Researcher: The target is 8-oxo-dGTP diphosphatase from Fusobacteriaceae: MKKVIEVVGAILENSNGEIFCAMRPEGKTFPGMWEFPGGKIEHNEEPEKALEREILEELNIYIRTGELFDEVEKEYEKFIINLLCYRCTILDFSGFKLLEHQDFKWVKKEELKNLNWVPTDIPTVDKLMNSL

The starting antibody Fv, numbered sequentially along each chain, is: VH: EVQLQQSGPELVKPGASVKISCKASGYTFTKHDINWVKQSPEKSLEWIGEMDPEDGDTTYNQNFKAKATLTVDQSSSTAYMQLKSLTSEDSAVYYCARLFYDEDDYFLTALDVWGTGTTVTVSS VL: DIQMTQSPASLSASVGATVTITCRTSENVVNALAWYQQRQGKSPQLLVYAARNLADGVPSRFSGSGSGTQYSLKINSLQSEDVARYYCQHTFFYPSTFGGGTQLEIK

The two are predicted to dock like this:
Amino acid sequence: MKKVIEVVGAILENSNGEIFCAMRPEGKTFPGMWEFPGGKIEHNEEPEKALEREILEELNIYIRTGELFDEVEKEYEKFIINLLCYRCTILDFSGFKLLEHQDFKWVKKEELKNLNWVPTDIPTVDKLMNSL
Amino acid sequence: EVQLQQSGPELVKPGASVKISCKASGYTFTKHDINWVKQSPEKSLEWIGEMDPEDGDTTYNQNFKAKATLTVDQSSSTAYMQLKSLTSEDSAVYYCARLFYDEDDYFLTALDVWGTGTTVTVSS
Amino acid sequence: DIQMTQSPASLSASVGATVTITCRTSENVVNALAWYQQRQGKSPQLLVYAARNLADGVPSRFSGSGSGTQYSLKINSLQSEDVARYYCQHTFFYPSTFGGGTQLEIK
């Protein structure tokens, strides 16, 4: 059967209720499309630790992983992505840098659909817009 | 060194079958899918199919579903392609190739190592 | 199936020239596009994946660019060893398809 790739994503919310959104770089597939920051869970790695590691690698910030917000299975022609999106607490934003993404935005929940999202992330975007 | 060593050239008559081998070395055989590609005498490339050596799961180009069968022997790290009911249209060089997956973006795939090639000539 | 239109079918250029080969796709392939070099009598070799990422060991005079439905391979400072046939391939959808190829000659 198709390979399943386990991926984590971070729901980062600021004091204004805005969600952190990141634009994929030109060197990857889906370039210029928007996603929740995160990445692949490595072998024998717990999802929460994978997420904290990926956010440090991508954004140079420290977070604490909170509750699982959404779990999405997206079937692509060649692969299945199992995306686990967690609500996160930002512990330290002072070192923030885009180390992999080409752009970012803090976006009001009601405006999230205005971005061109990677298809895997769309169900979680919809859930954020509908539940809060 | 990652290598894909293919079996030698085949000269066969119309209607026959051939089985091409592709022996992998230098990497963990089950971690990468094997693709098969046909190169015509006119140098066009056609993707034949893709096979997961871990479980033998295969995806075929519809144009080759009746022609090719992809199999694997994990114990010898060898992939196989059988071509049946051969005609002059099947005369080509056939390649196996390893599918590369980028660690950070698994949609970043390509055929990073190609086999040595197997020339099949179907006498008319 | 996604059609891959590669151009030119052949080209000839002097050592030191800059050449560009293009690949148009019938649908957006989301940057999942690879370039291969095949020297005469040899197996193809990966040059570029994901439209612009050079494979290990590929000289920096090669570069890939493009997005959506239009992609290019550029060779700066052409060398005699660059005589080969070049192919693009999309890798996101089934079946994967290749461009028709470009034969590059010196002179």

Modeller: All structures and binding outcomes here are computed predictions, untested by experiment.

Researcher: What does light-chain A32->Q in CDR-L1 do?

Modeller: It is predicted to bind much more weakly. Like alanine, glutamine only grazes target T29, while light-chain V30 and N31 lose backbone hydrogen bonds to target F30 and K28. The longer side chain may not fit these surroundings.

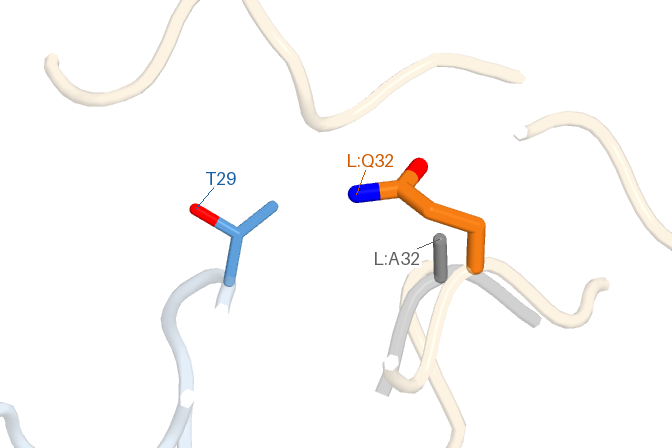
Light-chain A32->Q near target T29, with the old side chain gray, the new orange and target residues blue. Dashes in these pictures mark polar contacts in a single prediction; the text counts only contacts that most of the models share.

Researcher: What about heavy-chain D105->W in CDR-H3?

Modeller: Predicted binding is far weaker. Aspartate forms a salt bridge with target R24, hydrogen-bonds to T29's side chain and backbone, and rests against K28. The tryptophan design cannot be placed reliably, plausibly because a bulky neutral ring cannot replace that charged anchor.

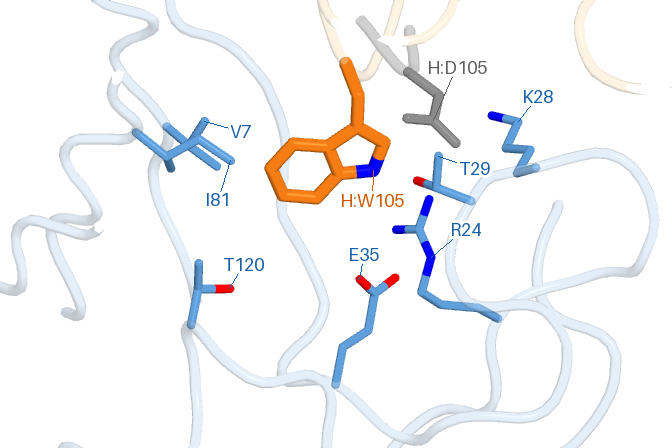
Heavy-chain D105->W with target R24, K28 and T29.

Researcher: And light-chain N31->Y in CDR-L1 with T91->W in CDR-L3?

Modeller: The pair is predicted to bind much more weakly. In the baseline, light-chain N31 hydrogen-bonds to the backbone of target E26 and K28, and light-chain T91's backbone bonds to target K78. The new pose is too uncertain to read, and neither mutation can be singled out.

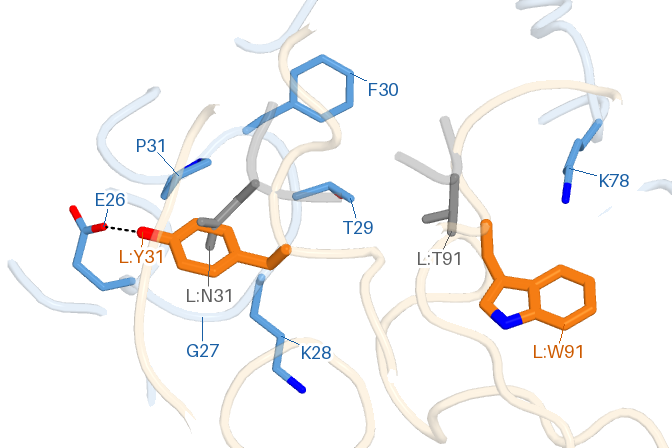
Light-chain N31->Y and T91->W with target E26, K28 and K78.

Researcher: How does light-chain N31->H fare?

Modeller: The model has it binding more weakly. Histidine keeps the bond to target E26 and contact with P31 but drops the K28 bond, and several neighbors lose their hold on target F30. Asparagine's compact amide seems better shaped to bridge this loop's backbone.

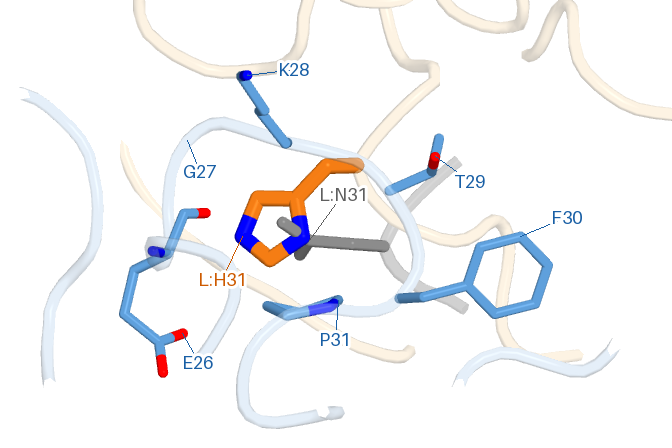
Light-chain N31->H with target E26, K28, F30 and P31.

Researcher: What about light-chain T91->S with F93->W, both in CDR-L3?

Modeller: Predicted binding is about the same. Serine preserves the hydrogen bond to target K78, which uses the binder's backbone, and tryptophan lies against target E77 as phenylalanine does.

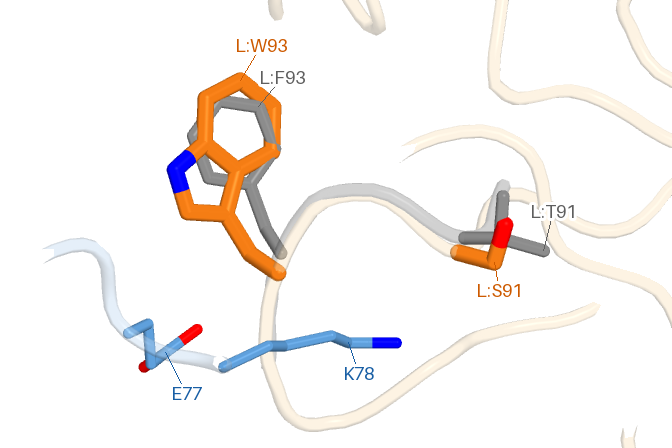
Light-chain T91->S and F93->W with target E77 and K78.

Researcher: And light-chain R52->F in CDR-L2?

Modeller: That design is expected to bind far more weakly. Arginine hydrogen-bonds to target E26's backbone and lies against E26 and G27. With phenylalanine, no dependable pose emerges, perhaps because the ring offers this exposed backbone no hydrogen-bond donor.

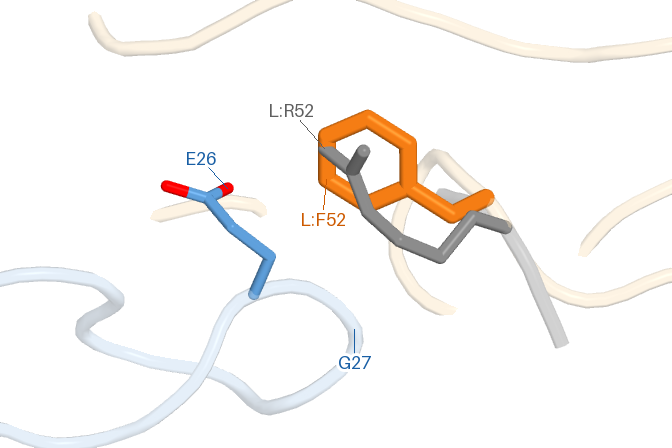
Light-chain R52->F with target E26 and G27.

Researcher: What happens with heavy-chain D55->W in CDR-H2?

Modeller: Predicted binding hardly changes. Neither side chain touches the target consistently. Some contacts with target F30 and Y76 disappear elsewhere, without evident cost.

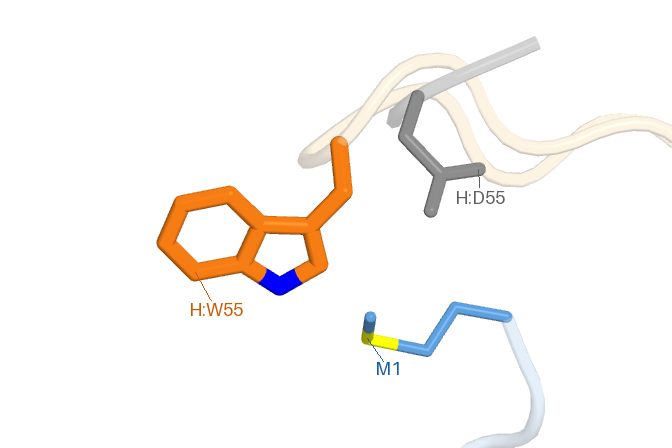
Heavy-chain D55->W with target M1.

Researcher: How about light-chain N53->R in CDR-L2?

Modeller: It is predicted to bind more tightly and becomes the baseline. Both residues hydrogen-bond to target G27's backbone. Light-chain V30 gains contact with target T29 but loses its backbone bond to target F30, and heavy-chain F107 also leaves that residue. Positive charge might suit nearby target E26, but the contacts don't explain the gain.

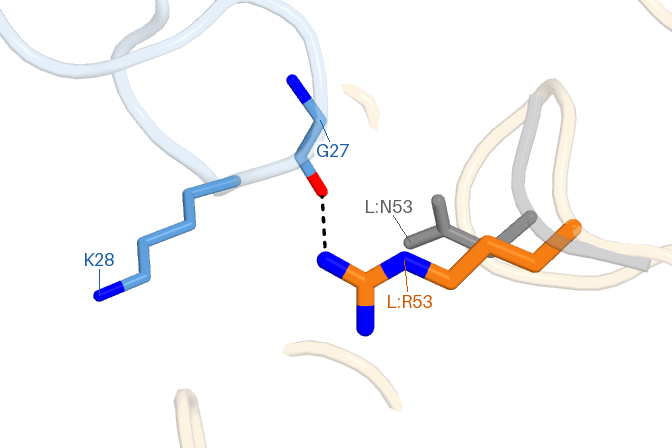
Light-chain N53->R with target G27 and K28.

Researcher: What do heavy-chain D104->E and F107->Y in CDR-H3 do together?

Modeller: They are predicted to make it bind much more weakly. Position 104 goes from brushing target K28 to bonding with it through the backbone. Phenylalanine sits among target T29, Y76, F79 and I81; tyrosine gives up T29 and I81, reaches R24 and F30, and hydrogen-bonds to T120. Heavy-chain Y101 leaves target F79. The new bonds apparently don't compensate for the rearrangement, though the mutations' effects can't be separated.

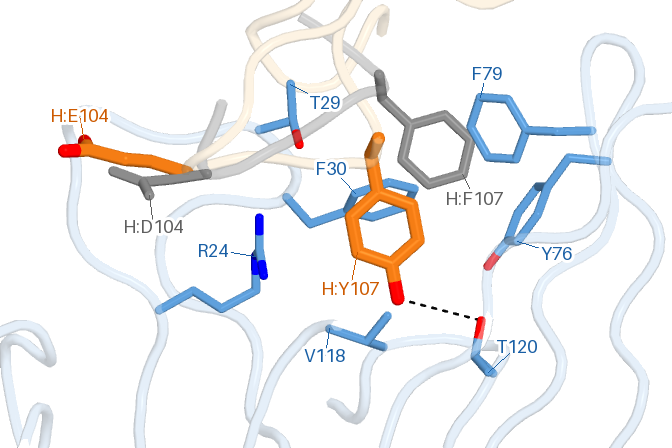
Heavy-chain D104->E and F107->Y with target R24, Y76, F79 and T120.

Researcher: And heavy-chain D55->W with F107->Y?

Modeller: Modelled binding is far weaker. Position 55 only skims target M1 either way. Tyrosine keeps phenylalanine's contacts and adds target F30, but heavy-chain Y101 again leaves target F79, and light-chain V30 and F93 lose their packing. Since D55->W is neutral on the earlier baseline, the likelier cause is tyrosine's hydroxyl in a largely hydrophobic site.

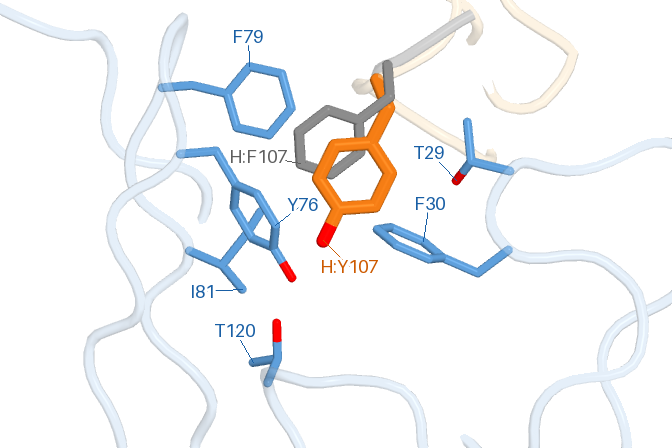
Heavy-chain F107->Y with target T29, F30, Y76, F79 and I81.

Researcher: What about light-chain V30->F in CDR-L1?

Modeller: This design is predicted to bind more tightly, so the mutation joins light-chain N53->R in the baseline. Valine and phenylalanine both lie against target T29 and F30. The larger ring probably covers that surface more fully.

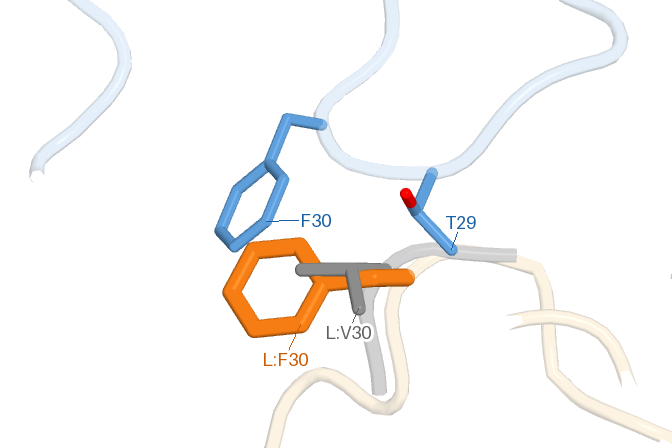
Light-chain V30->F with target T29 and F30.

Researcher: How does heavy-chain F107->P do?

Modeller: The prediction is much weaker binding. Of phenylalanine's partners in this baseline, target T29, Y76 and F79, proline retains only F79. Heavy-chain D33 and D52 also lose their salt bridges to target K3. The small ring may leave a space that nothing fills well.

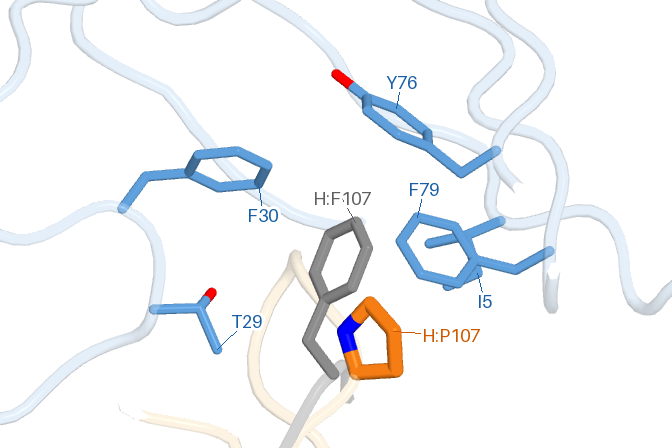
Heavy-chain F107->P with target T29, Y76 and F79.

Researcher: And light-chain A32->Q on this baseline?

Modeller: It is expected to bind much more weakly here too. Alanine makes no lasting contact. Glutamine presses against target T29, while light-chain F30 and F92 lose that residue, which suggests crowding.

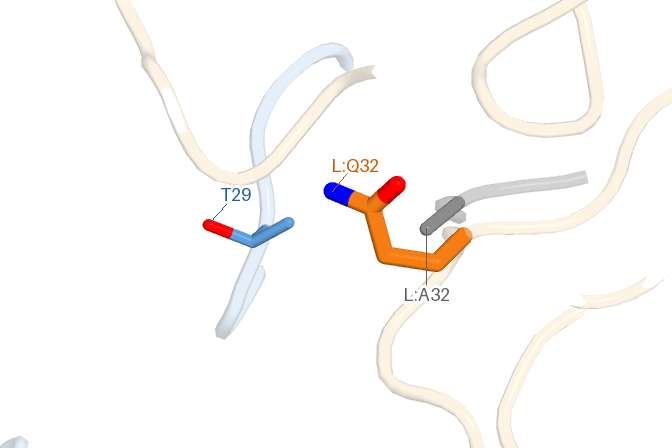
Light-chain A32->Q beside target T29.

Researcher: What does heavy-chain D105->Q give?

Modeller: A design predicted to bind far more weakly. Glutamine only brushes target R24, losing aspartate's salt bridge and its hydrogen bonds to T29. The salt bridges to target K3 go too. Together with the tryptophan result, this suggests the site needs a short, negatively charged side chain.

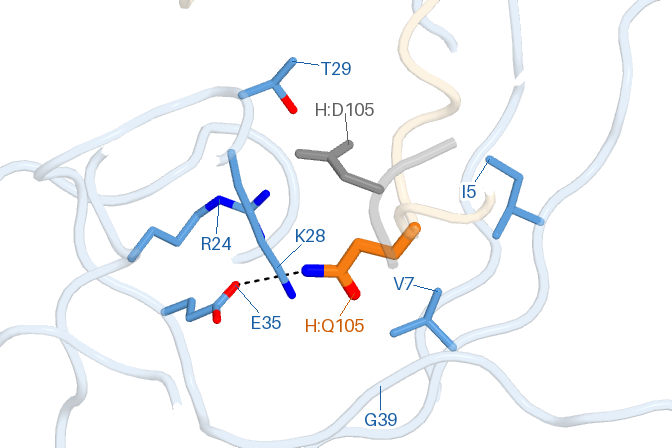
Heavy-chain D105->Q with target R24 and T29.

Researcher: What about heavy-chain F107->P with light-chain S96->P in CDR-L3?

Modeller: Computed binding is much weaker. Heavy-chain P107 touches target T29 and F79 but loses Y76, and light-chain position 96 goes from no regular contact to grazing target K78. Light-chain F30 and F92 leave target T29. The second proline apparently doesn't make up for the missing aromatic ring.

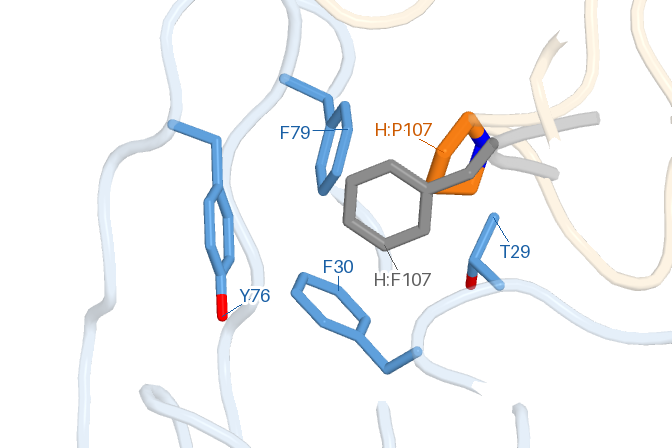
Heavy-chain F107->P among target T29, F30, Y76 and F79.

Researcher: And heavy-chain F107->P with light-chain A32->Q?

Modeller: Together they are predicted to bind more tightly and become the baseline, although each alone is strongly unfavorable. Proline contacts target I5 and F79, giving up T29 and Y76. Glutamine hydrogen-bonds to target T29, where alanine has no stable contact. Heavy-chain Y106 now spans target R24, T29, F30, Y76, F79 and I81 and hydrogen-bonds to T120. Removing phenylalanine plausibly makes room for glutamine and lets CDR-H3 repack. The gain comes despite losing the salt bridges to target K3 and bringing heavy-chain D105 near the like-charged target E35.

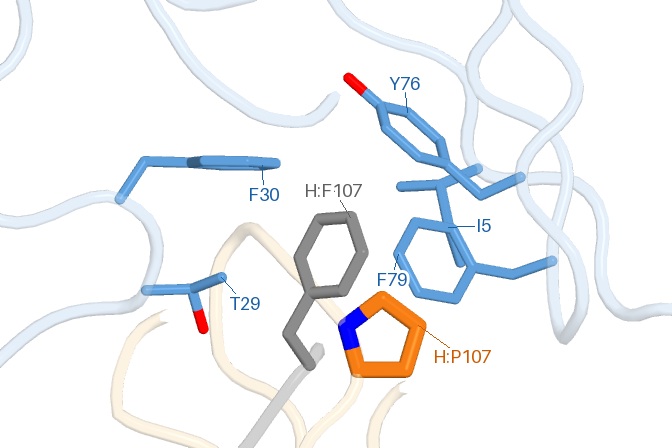
Heavy-chain F107->P with target I5, T29, Y76 and F79.

Researcher: Which design is best overall?

Modeller: That one, carrying light-chain V30->F, A32->Q and N53->R with heavy-chain F107->P. It is predicted to bind much more tightly than the start, with a confidently modelled interface. Its sequence is: VH: EVQLQQSGPELVKPGASVKISCKASGYTFTKHDINWVKQSPEKSLEWIGEMDPEDGDTTYNQNFKAKATLTVDQSSSTAYMQLKSLTSEDSAVYYCARLFYDEDDYPLTALDVWGTGTTVTVSS VL: DIQMTQSPASLSASVGATVTITCRTSENVFNQLAWYQQRQGKSPQLLVYAARRLADGVPSRFSGSGSGTQYSLKINSLQSEDVARYYCQHTFFYPSTFGGGTQLEIK

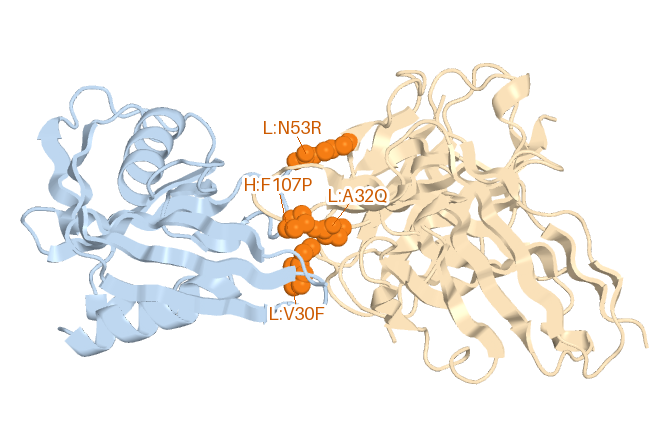
The final complex, with the target pale blue, the binder pale orange and changed side chains as orange spheres.

Researcher: What does this target want from a binder?

Modeller: The predictions favor a polar grip on the target's E26 to P31 loop, with aromatic packing beside it. That means aspartate at heavy-chain 105 for target R24, a compact amide at light-chain 31 for the loop's backbone, and arginines at light-chain 52 and 53. Light-chain F30 covers target F30 and M33, while heavy-chain Y106 and light-chain F92 cover target F30, Y76 and F79. CDR-L3 holds target E77 and K78 partly through its backbone and tolerates serine at 91 with tryptophan at 93.

The predictions argue against neutral replacements for heavy-chain D105, rings at light-chain 31 or 52, and probably tyrosine at heavy-chain 107. Heavy-chain 107 and light-chain 32 are best chosen together: phenylalanine with alanine or, better, proline with glutamine, avoiding either of those two mutations without the other.